# Substitutions in a minibinder against a Hyphomicrobiaceae DUF86 protein

The starting design was a 76-residue helical minibinder that sat with its first and third helices against a DUF86 domain-containing protein from Hyphomicrobiaceae.

Target sequence: MKAMKDVLIPLHDILSEIEFLHSIRDRSTFEQFKASSSDLRAAAYSVMVISEAVRRIPEDWLAEYPATPWHAIRSIGNKLRHEYQRVSEAILWGIIADSAVELEVTLRDMLGKRART

Starting binder sequence: MTEREVAKRVARLIWSPGPIDDFSPEERERAREEVRETYREWREVYRDRPGEDSARNKREVLEHLARLLGVDLSEV

Predicted starting complex, target first:
């Protein structure tokens, strides 16, 4: 059985975390999300995983999608790890409810191009 | 300006600023202006459909960032 290319693993990791974030979005309003310390922590953790996985994507692949703020995405994980109180619930909700959708579209396009070989 | 271009600007605001509390006064004013500009573009793109989920979600993000930064969106 052929193993998945190791270079594609970060793309799959990000998409898996985005799917989890979609589950939070689909079951919650923003007010319910703010009131749920478990969902807040789970969302923050998923964003940290996404941030770290983007660091492992080849730079020439990221360069094909200049509209995506890759440098900011790579940076937010460090802020969450060390200063998580400074990333507000509104920012986490904005990721869950809006920005993760665009990131998913980008990563599925990237994966489609790179898996065709 | 398109819906996708507004989404890109909102994404930059969400992912880019980092901890607002750590901003220099100069960084904070730059973030305020980015929020104002993005709100103007959001308003133009979604003028006739502000009730759509995508429009509302972006508005909610912009409103929360404006509160954190001290921007009065009613004056934008």
């Amino acid at each position: 059985m052929k193993a998945m290319k190791d270079v594609l693993i970060p793309l799959h990791d990000i998409l898996s975390e985005i799917e989890f974030l979609h589950s939070i979005r689909d079951r919650s309003t923003f007010e319910q999300f703010k009131a749920s310390s478990s969902d807040l922590r789970a969302a923050a953790y998923s964003v940290m995983v996404i941030s770290e996985a983007v660091r492992r994507i080849p730079e020439d692949w990221l360069a094909e999608y200049p509209a995506t703020p890759w440098h900011a995405i790579r940076s937010i994980g460090n802020k969450l790890r060390h200063e998580y109180q400074r990333v507000s619930e509104a920012i986490l909700w904005g990721i869950i409810a809006d920005s993760a959708v665009e990131l998913e579209v980008t990563l599925r396009d990237m994966l489609g191009k790179r898996a065709r070989t | 300006m398109t819906e996708r271009e507004v989404a890109k600007r909102v994404a930059r605001l969400i992912w880019s600023p980092g901890p607002i509390d750590d901003f220099s006064p100069e960084e904070r004013e730059r973030a305020r202006e980015e929020v104002r500009e993005t709100y103007r573009e959001w308003r133009e793109v979604y003028r006739d459909r502000p009730g759509e989920d995508s429009a509302r979600n972006k508005r909610e993000v912009l409103e929360h960032l404006a509160r954190l930064l001290g921007v009065d969106l009613s004056e934008v």

On the binder's first helix, Trp15 lay among target residues including Pro69, Ile73, Ile76 and Ile95, while Ile14 rested on Gly94 and Ile95. On the third helix, His64 and Leu65 met target Ala90 and Ile91. Salt bridges joined binder Arg4, Asp22 and Lys58 to target Glu102, Arg86 and Asp98, respectively.

All structures and outcomes here were computed, and none was confirmed by experiment. Each variant was compared with its parent, the best design up to that point.

## 1. Glu41→Leu/Arg67→Ser

After Glu41→Leu/Arg67→Ser, the binder was predicted to hold the target more tightly than the starting design did. Neither position, on the second and third helices respectively, touched the target consistently before or after. Elsewhere, binder Trp15 traded target Val47 for Leu103, and binder Arg4 lost its salt bridge to Glu102. These contacts did not explain the gain, and neither substitution could be credited alone. Both were carried forward.

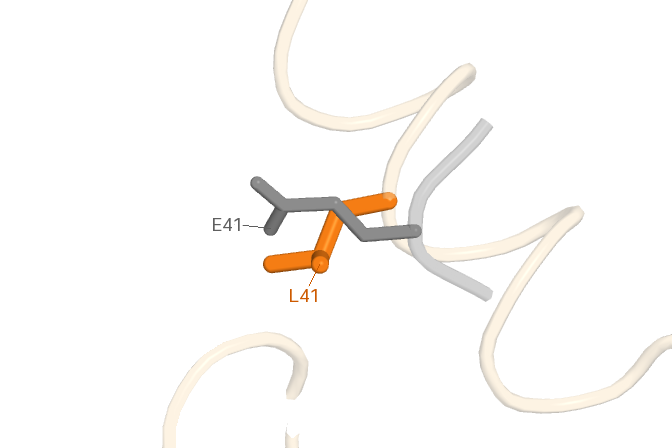
The binder's Glu41→Leu site, with the old side chain in gray and the new in orange; target residues, blue in the close-ups, are too distant to be drawn here. Only one of the repeated predictions is pictured each time, with dashes for its possible hydrogen bonds; a bond that most other predictions lack is treated as absent in the text.

## 2. Pro17→Leu

Set against the parent, the Pro17→Leu variant was far superior in predicted binding. In the first helix, proline had touched target Ile76, whereas leucine reached Ile91. Binder Ala11 gained a backbone hydrogen bond to target Ser99 and the Arg4 salt bridge returned, although a few other contacts dropped away. Leucine offers a longer hydrophobic side chain and the backbone NH that proline lacks, so it may have improved both the fit and the helix itself. This variant became the parent.

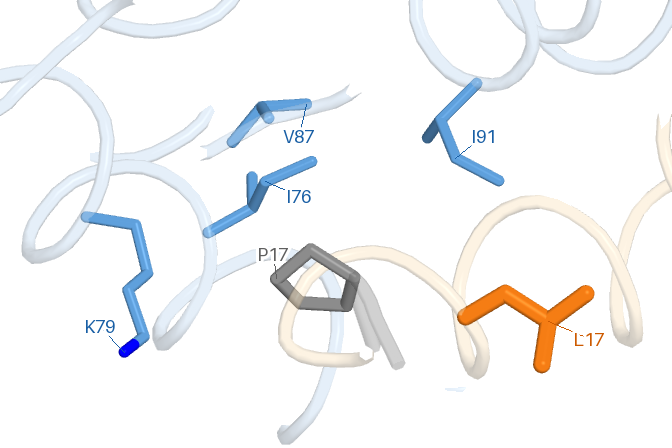
Pro17→Leu with target Ile76, Lys79, Val87 and Ile91.

## 3. Leu68→Phe

In the computational screen, Leu68→Phe was predicted to weaken binding greatly. Leucine, on the third helix, had nestled against target Ser88 and Ile91, but phenylalanine only grazed Ala90. The salt bridge from binder Asp22 to target Arg86 also disappeared. The rigid ring apparently could not occupy the space that suited leucine, and Leu68 stayed.

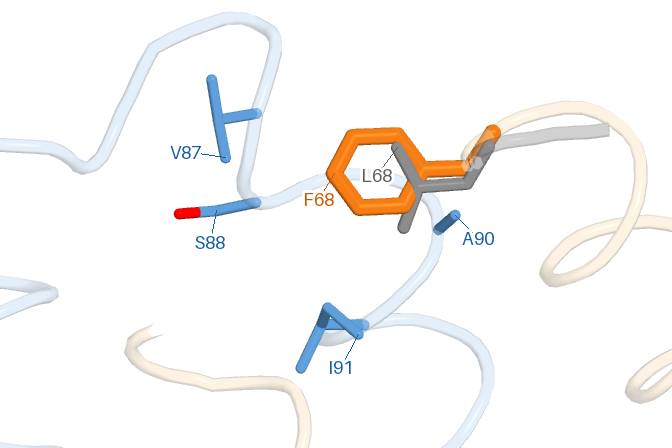
Leu68→Phe with target Val87, Ser88, Ala90 and Ile91.

## 4. Ile14→Leu

The Ile14→Leu variant was expected to bind less strongly. Isoleucine had covered target Gly94, Ile95, Asp98 and Ser99; leucine kept Gly94 and Ile95 but leaned toward Ile91. Binder Ala11 lost its hold on target Ser99, and Arg4 its salt bridge, despite some new contacts along the first helix. As the two side chains are isomers, shape was the likely issue, with isoleucine's branch near the backbone better suited to the shallow surface at Gly94. The parent was retained.

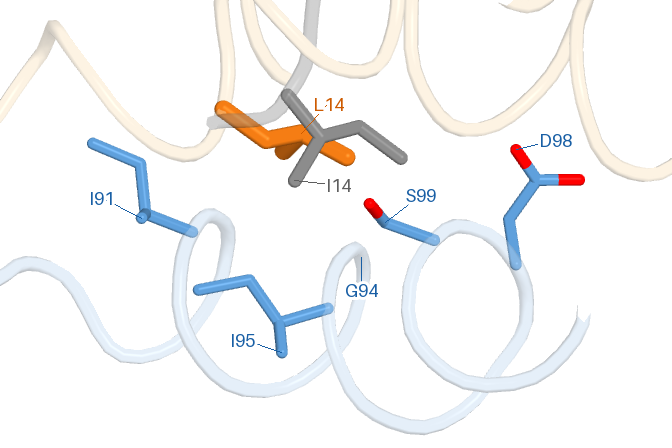
Ile14→Leu with target Ile91, Gly94, Ile95, Asp98 and Ser99.

## 5. Arg12→Phe

The computed outcome of Arg12→Phe was a loss of binding. Both side chains lay against target Pro69, so the ring found no new partner. Binder Trp15 gained a hydrogen bond to target Ser99, but Ala11 lost its own, and binder Leu17 parted from Ile91. The stiffer side chain may have nudged the first helix out of position. Arg12 was kept.

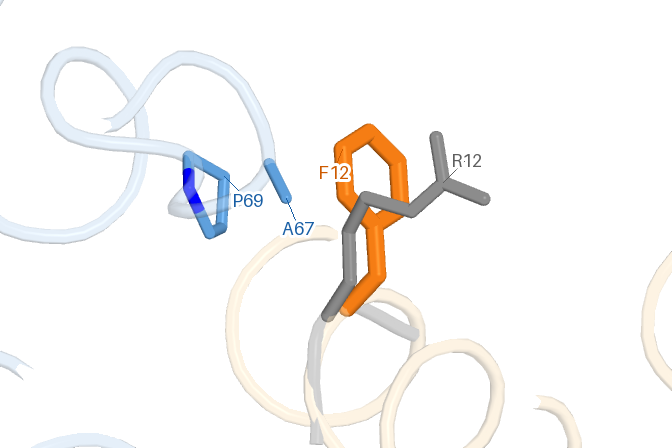
Arg12→Phe with target Ala67 and Pro69.

## 6. Asp21→Val

With Asp21→Val, the modelled binder held on about as tightly as the parent. In the loop after the first helix, aspartate had formed a salt bridge with target Arg86, and valine simply leaned against that residue. Exposed salt bridges often contribute little, so a small nonpolar contact may have been an even trade. The substitution was not adopted.

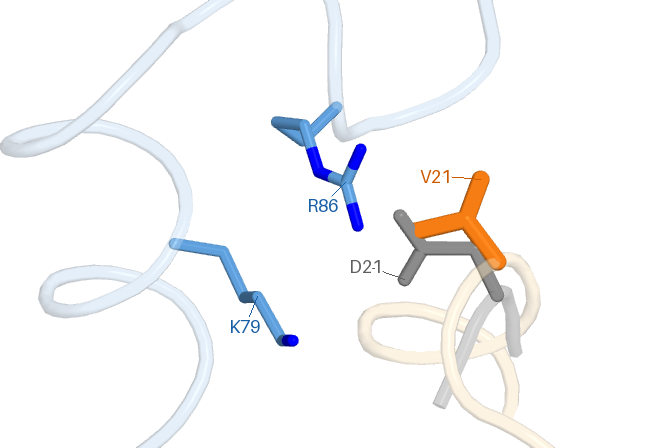
Asp21→Val with target Lys79 and Arg86.

## 7. Pro19→Leu

Compared with the parent, the Pro19→Leu variant showed superior predicted binding. Proline, at the end of the first helix, had only brushed target Lys79, whereas leucine settled against His71 and Ala72. Binder Ile14 gave up target Asp98 and Ser99, and Trp15 gave up Val47, suggesting a shift in how the helix sat. Covering the histidine ring and alanine methyl group plausibly outweighed those losses. Leu19 was carried forward.

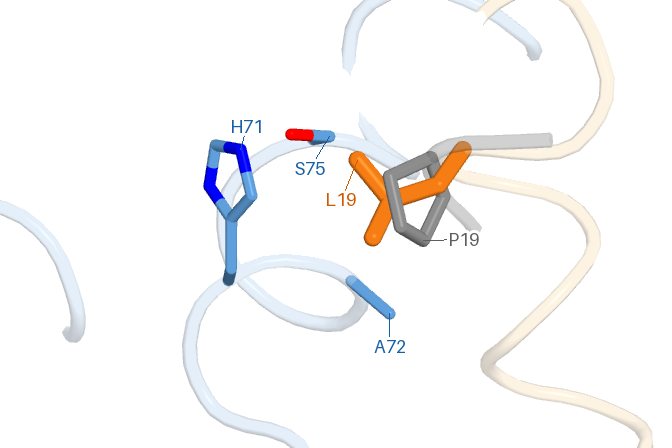
Pro19→Leu with target His71, Ala72 and Ser75, the old binder overlaid on the new pose.

## 8. His64→Asn

His64→Asn was predicted to leave binding essentially unchanged. Histidine, on the third helix, had hydrogen-bonded to the backbone of target Arg86 and touched Ser88 and Ile91. Asparagine bonded to Ser88 instead and still reached Ile91, while binder Leu17 picked up target Val87. One polar side chain seemed able to stand in for the other. The parent kept His64.

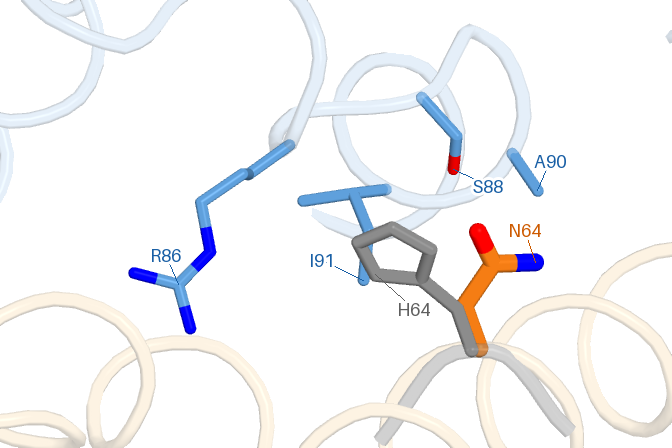
His64→Asn with target Arg86, Ser88, Ala90 and Ile91.

## 9. Ile20→Tyr

The Ile20→Tyr variant was expected to bind much less strongly. Isoleucine, in the loop, had made only glancing contact with target Lys79, and tyrosine had no lasting partner on the target. So small a contact change did not account for the drop, though isoleucine may have been supporting the loop's shape. It was left in place.

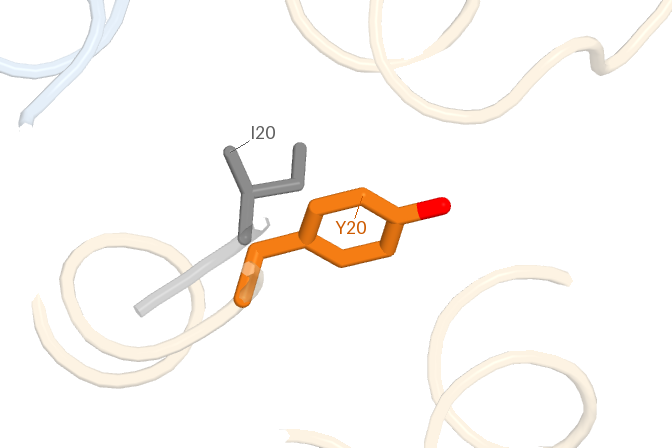
Ile20→Tyr, with the old binder overlaid on the new pose and no target residue near enough to draw.

## 10. Asp53→Ala/Glu60→Pro

The predicted result of Asp53→Ala/Glu60→Pro was a large loss of binding. On the third helix, Asp53 had touched target Thr29 and Phe30 and hydrogen-bonded to the Phe30 backbone; alanine did none of this. Proline at 60 kept glutamate's contact with Phe30 but lost the salt bridge to target Lys34, and it could also have distorted the helix. A new hydrogen bond from binder His64 to target Ser88 evidently did not compensate. The blame could not be divided between the substitutions, and both were discarded.

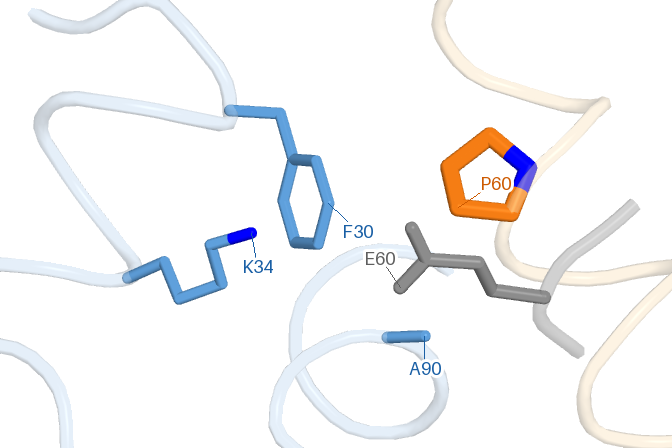
Glu60→Pro with target Phe30, Lys34 and Ala90.

## 11. Trp15→Val

After Trp15→Val, the binder was predicted to hold the target far more loosely. Tryptophan had reached from the first helix across target Pro69, Ile73, Ile76, Ile95 and Ser99. Valine touched Pro69, Ala72 and Ile73 but fell short of the rest, presumably leaving much of this hydrophobic pocket empty. Trp15 stayed.

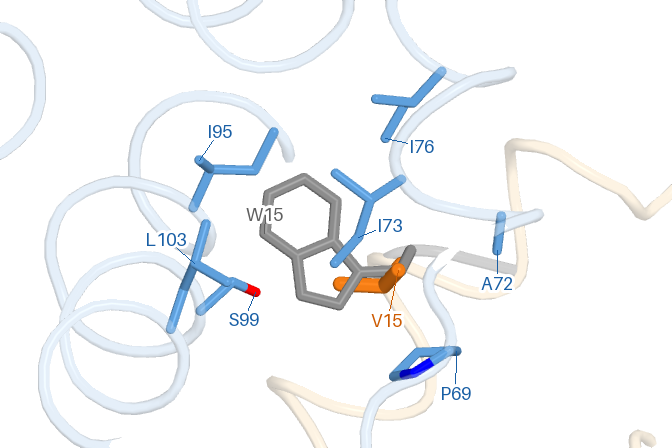
Trp15→Val with target Pro69, Ala72, Ile73, Ile76, Ile95, Ser99 and Leu103.

## 12. Trp15→Phe

Against the parent, the Trp15→Phe variant was far inferior in computed binding. Phenylalanine retained target Pro69, Ile73 and Ser99 but, like valine, missed Ile76 and Ile95. Being aromatic was apparently not enough, and the pocket seemed to need the full reach of the indole. The parent was unchanged.

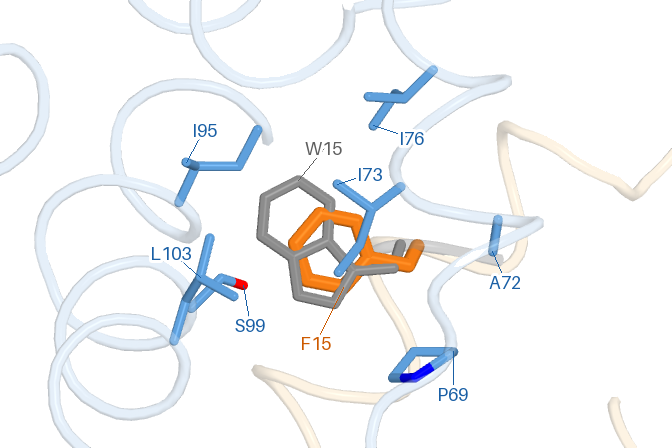
Trp15→Phe with target Pro69, Ala72, Ile73, Ile76, Ile95, Ser99 and Leu103.

## 13. Asp21→Tyr

The screen predicted that Asp21→Tyr would weaken binding. In this parent, aspartate formed a salt bridge with target Lys79, although it also lay near the like-charged Glu83. Tyrosine lost that bridge and rested on Arg86, while binder Leu19 picked up Lys79. Valine had been tolerated in an earlier parent, so either tyrosine's bulk was unwelcome or the charge mattered more once it paired with Lys79. Asp21 was retained.

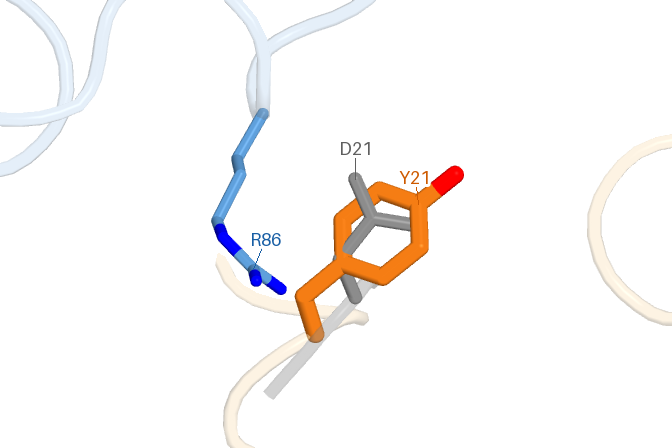
Asp21→Tyr with target Arg86, the old binder overlaid on the new pose.

## 14. Lys8→Asn

The Lys8→Asn variant was expected to bind about as strongly as the parent. Lysine, on the first helix, had lain against target Glu102, which the shorter asparagine scarcely reached. Binder Arg12 formed a salt bridge with Glu102, perhaps making up the difference. The substitution was not taken forward.

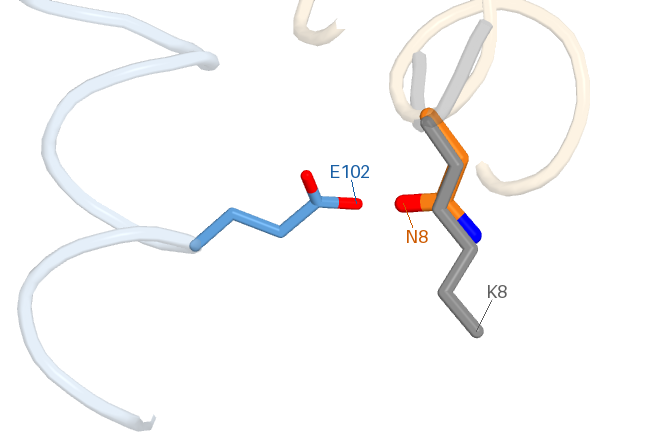
Lys8→Asn with target Glu102.

## 15. Ile14→Leu/Asp21→Lys

The modelled outcome of Ile14→Leu/Asp21→Lys was a large loss of binding. Leucine kept target Ile91 and Gly94 but exchanged Ile95 for Asp98. Lysine at 21 forfeited the salt bridge to target Lys79 and only skimmed Arg86, while binder Leu19 gained contact with Lys79. A positive charge near those basic residues was plausibly unfavorable, but this variant alone could not separate the two effects. Neither substitution was kept.

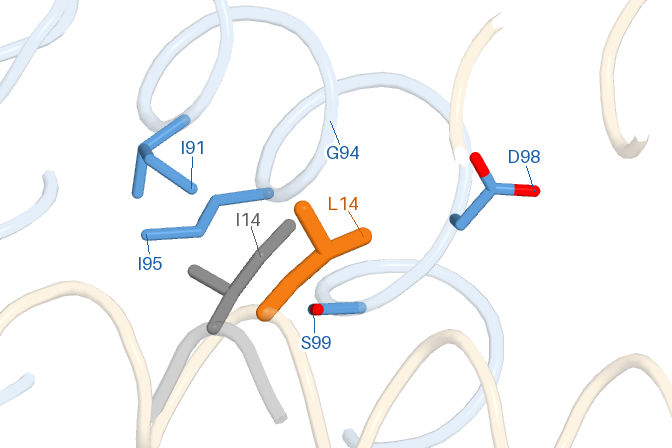
Ile14→Leu with target Ile91, Gly94, Ile95, Asp98 and Ser99.

## 16. Gly18→Phe

With Gly18→Phe, the binder's predicted hold was far looser than the parent's. Glycine, in the first helix, had sat lightly against target Ala72, Ser75, Ile76 and Lys79. Phenylalanine made fuller contact with Ile76 and Lys79 and reached Ile95. These contacts looked attractive, but the ring may have acted as a wedge where the backbone needed to approach closely. Gly18 stayed.

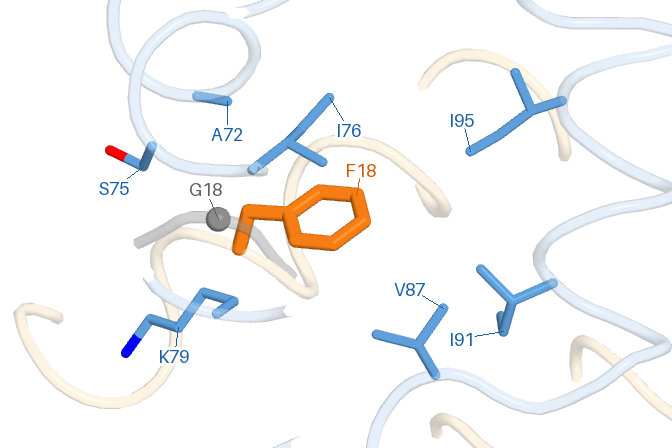
Gly18→Phe with target Ala72, Ser75, Ile76, Lys79, Val87, Ile91 and Ile95.

## 17. Ile14→Leu

Set against the Leu19-containing parent, the Ile14→Leu variant was inferior in predicted binding. Leucine kept target Ile91 and Gly94 but lost Ile95. Binder Asp21 also lost its salt bridge to target Lys79, which Leu19 now touched. This agreed with the shape preference inferred from variant 4, and the milder loss than in variant 15 suggested that Lys21 had added a penalty there. Ile14 was retained.

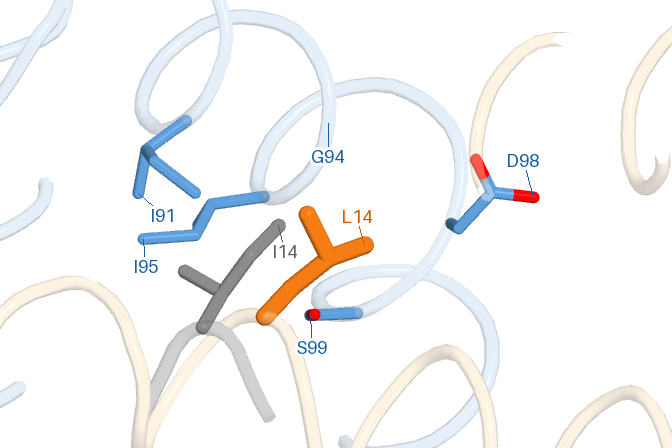
Ile14→Leu with target Ile91, Gly94, Ile95, Asp98 and Ser99.

## The best design and what the target wants

The best design was variant 7, carrying Pro17→Leu/Pro19→Leu/Glu41→Leu/Arg67→Ser. It was predicted to bind far better than the starting design, and its interface was modelled with confidence.

Final binder sequence: MTEREVAKRVARLIWSLGLIDDFSPEERERAREEVRETYRLWREVYRDRPGEDSARNKREVLEHLASLLGVDLSEV

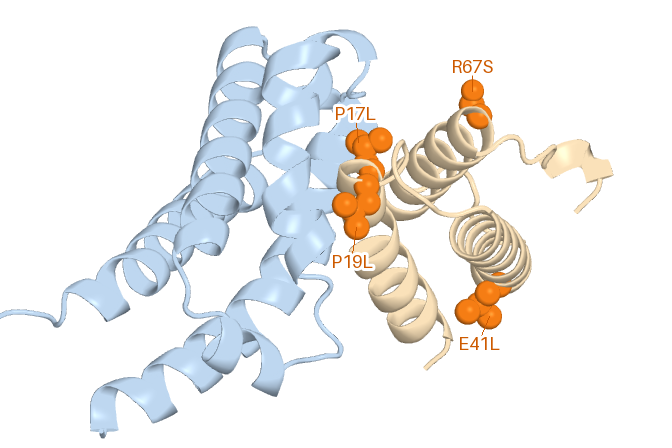
The final complex, with the target in pale blue, the binder in pale orange and the side chains that differ from the start as orange spheres.

The predictions favored a closely fitted hydrophobic face on the binder's first helix. Trp15 filled the target pocket around Pro69, Ile73, Ile76 and Ile95, with Ile14 against Gly94 and Ile95 and a small Gly18 nearby. Leucine was preferred to proline at both 17 and 19. Leu19 covered target His71 and Ala72, whereas Leu17 showed no consistent target contact in the final model and may have helped mainly through helix shape.

Around that core, the favored design kept Arg12 against target Pro69 and Asp21 paired with target Lys79. On the third helix, Asp53 and Glu60, tested only together, supplied polar contacts at target Phe30 and Lys34. Position 64 accepted either histidine or asparagine, and position 8 either lysine or asparagine.

The predictions argued against shrinking Trp15, swapping Ile14 for leucine, or placing the tested aromatic rings at binder positions 12, 18, 20, 21 and 68. Lysine at 21 and proline at 60 were also suspect, though neither was tried alone. Overall, they favored side chains that matched the shape of each site over those that merely added hydrophobic bulk.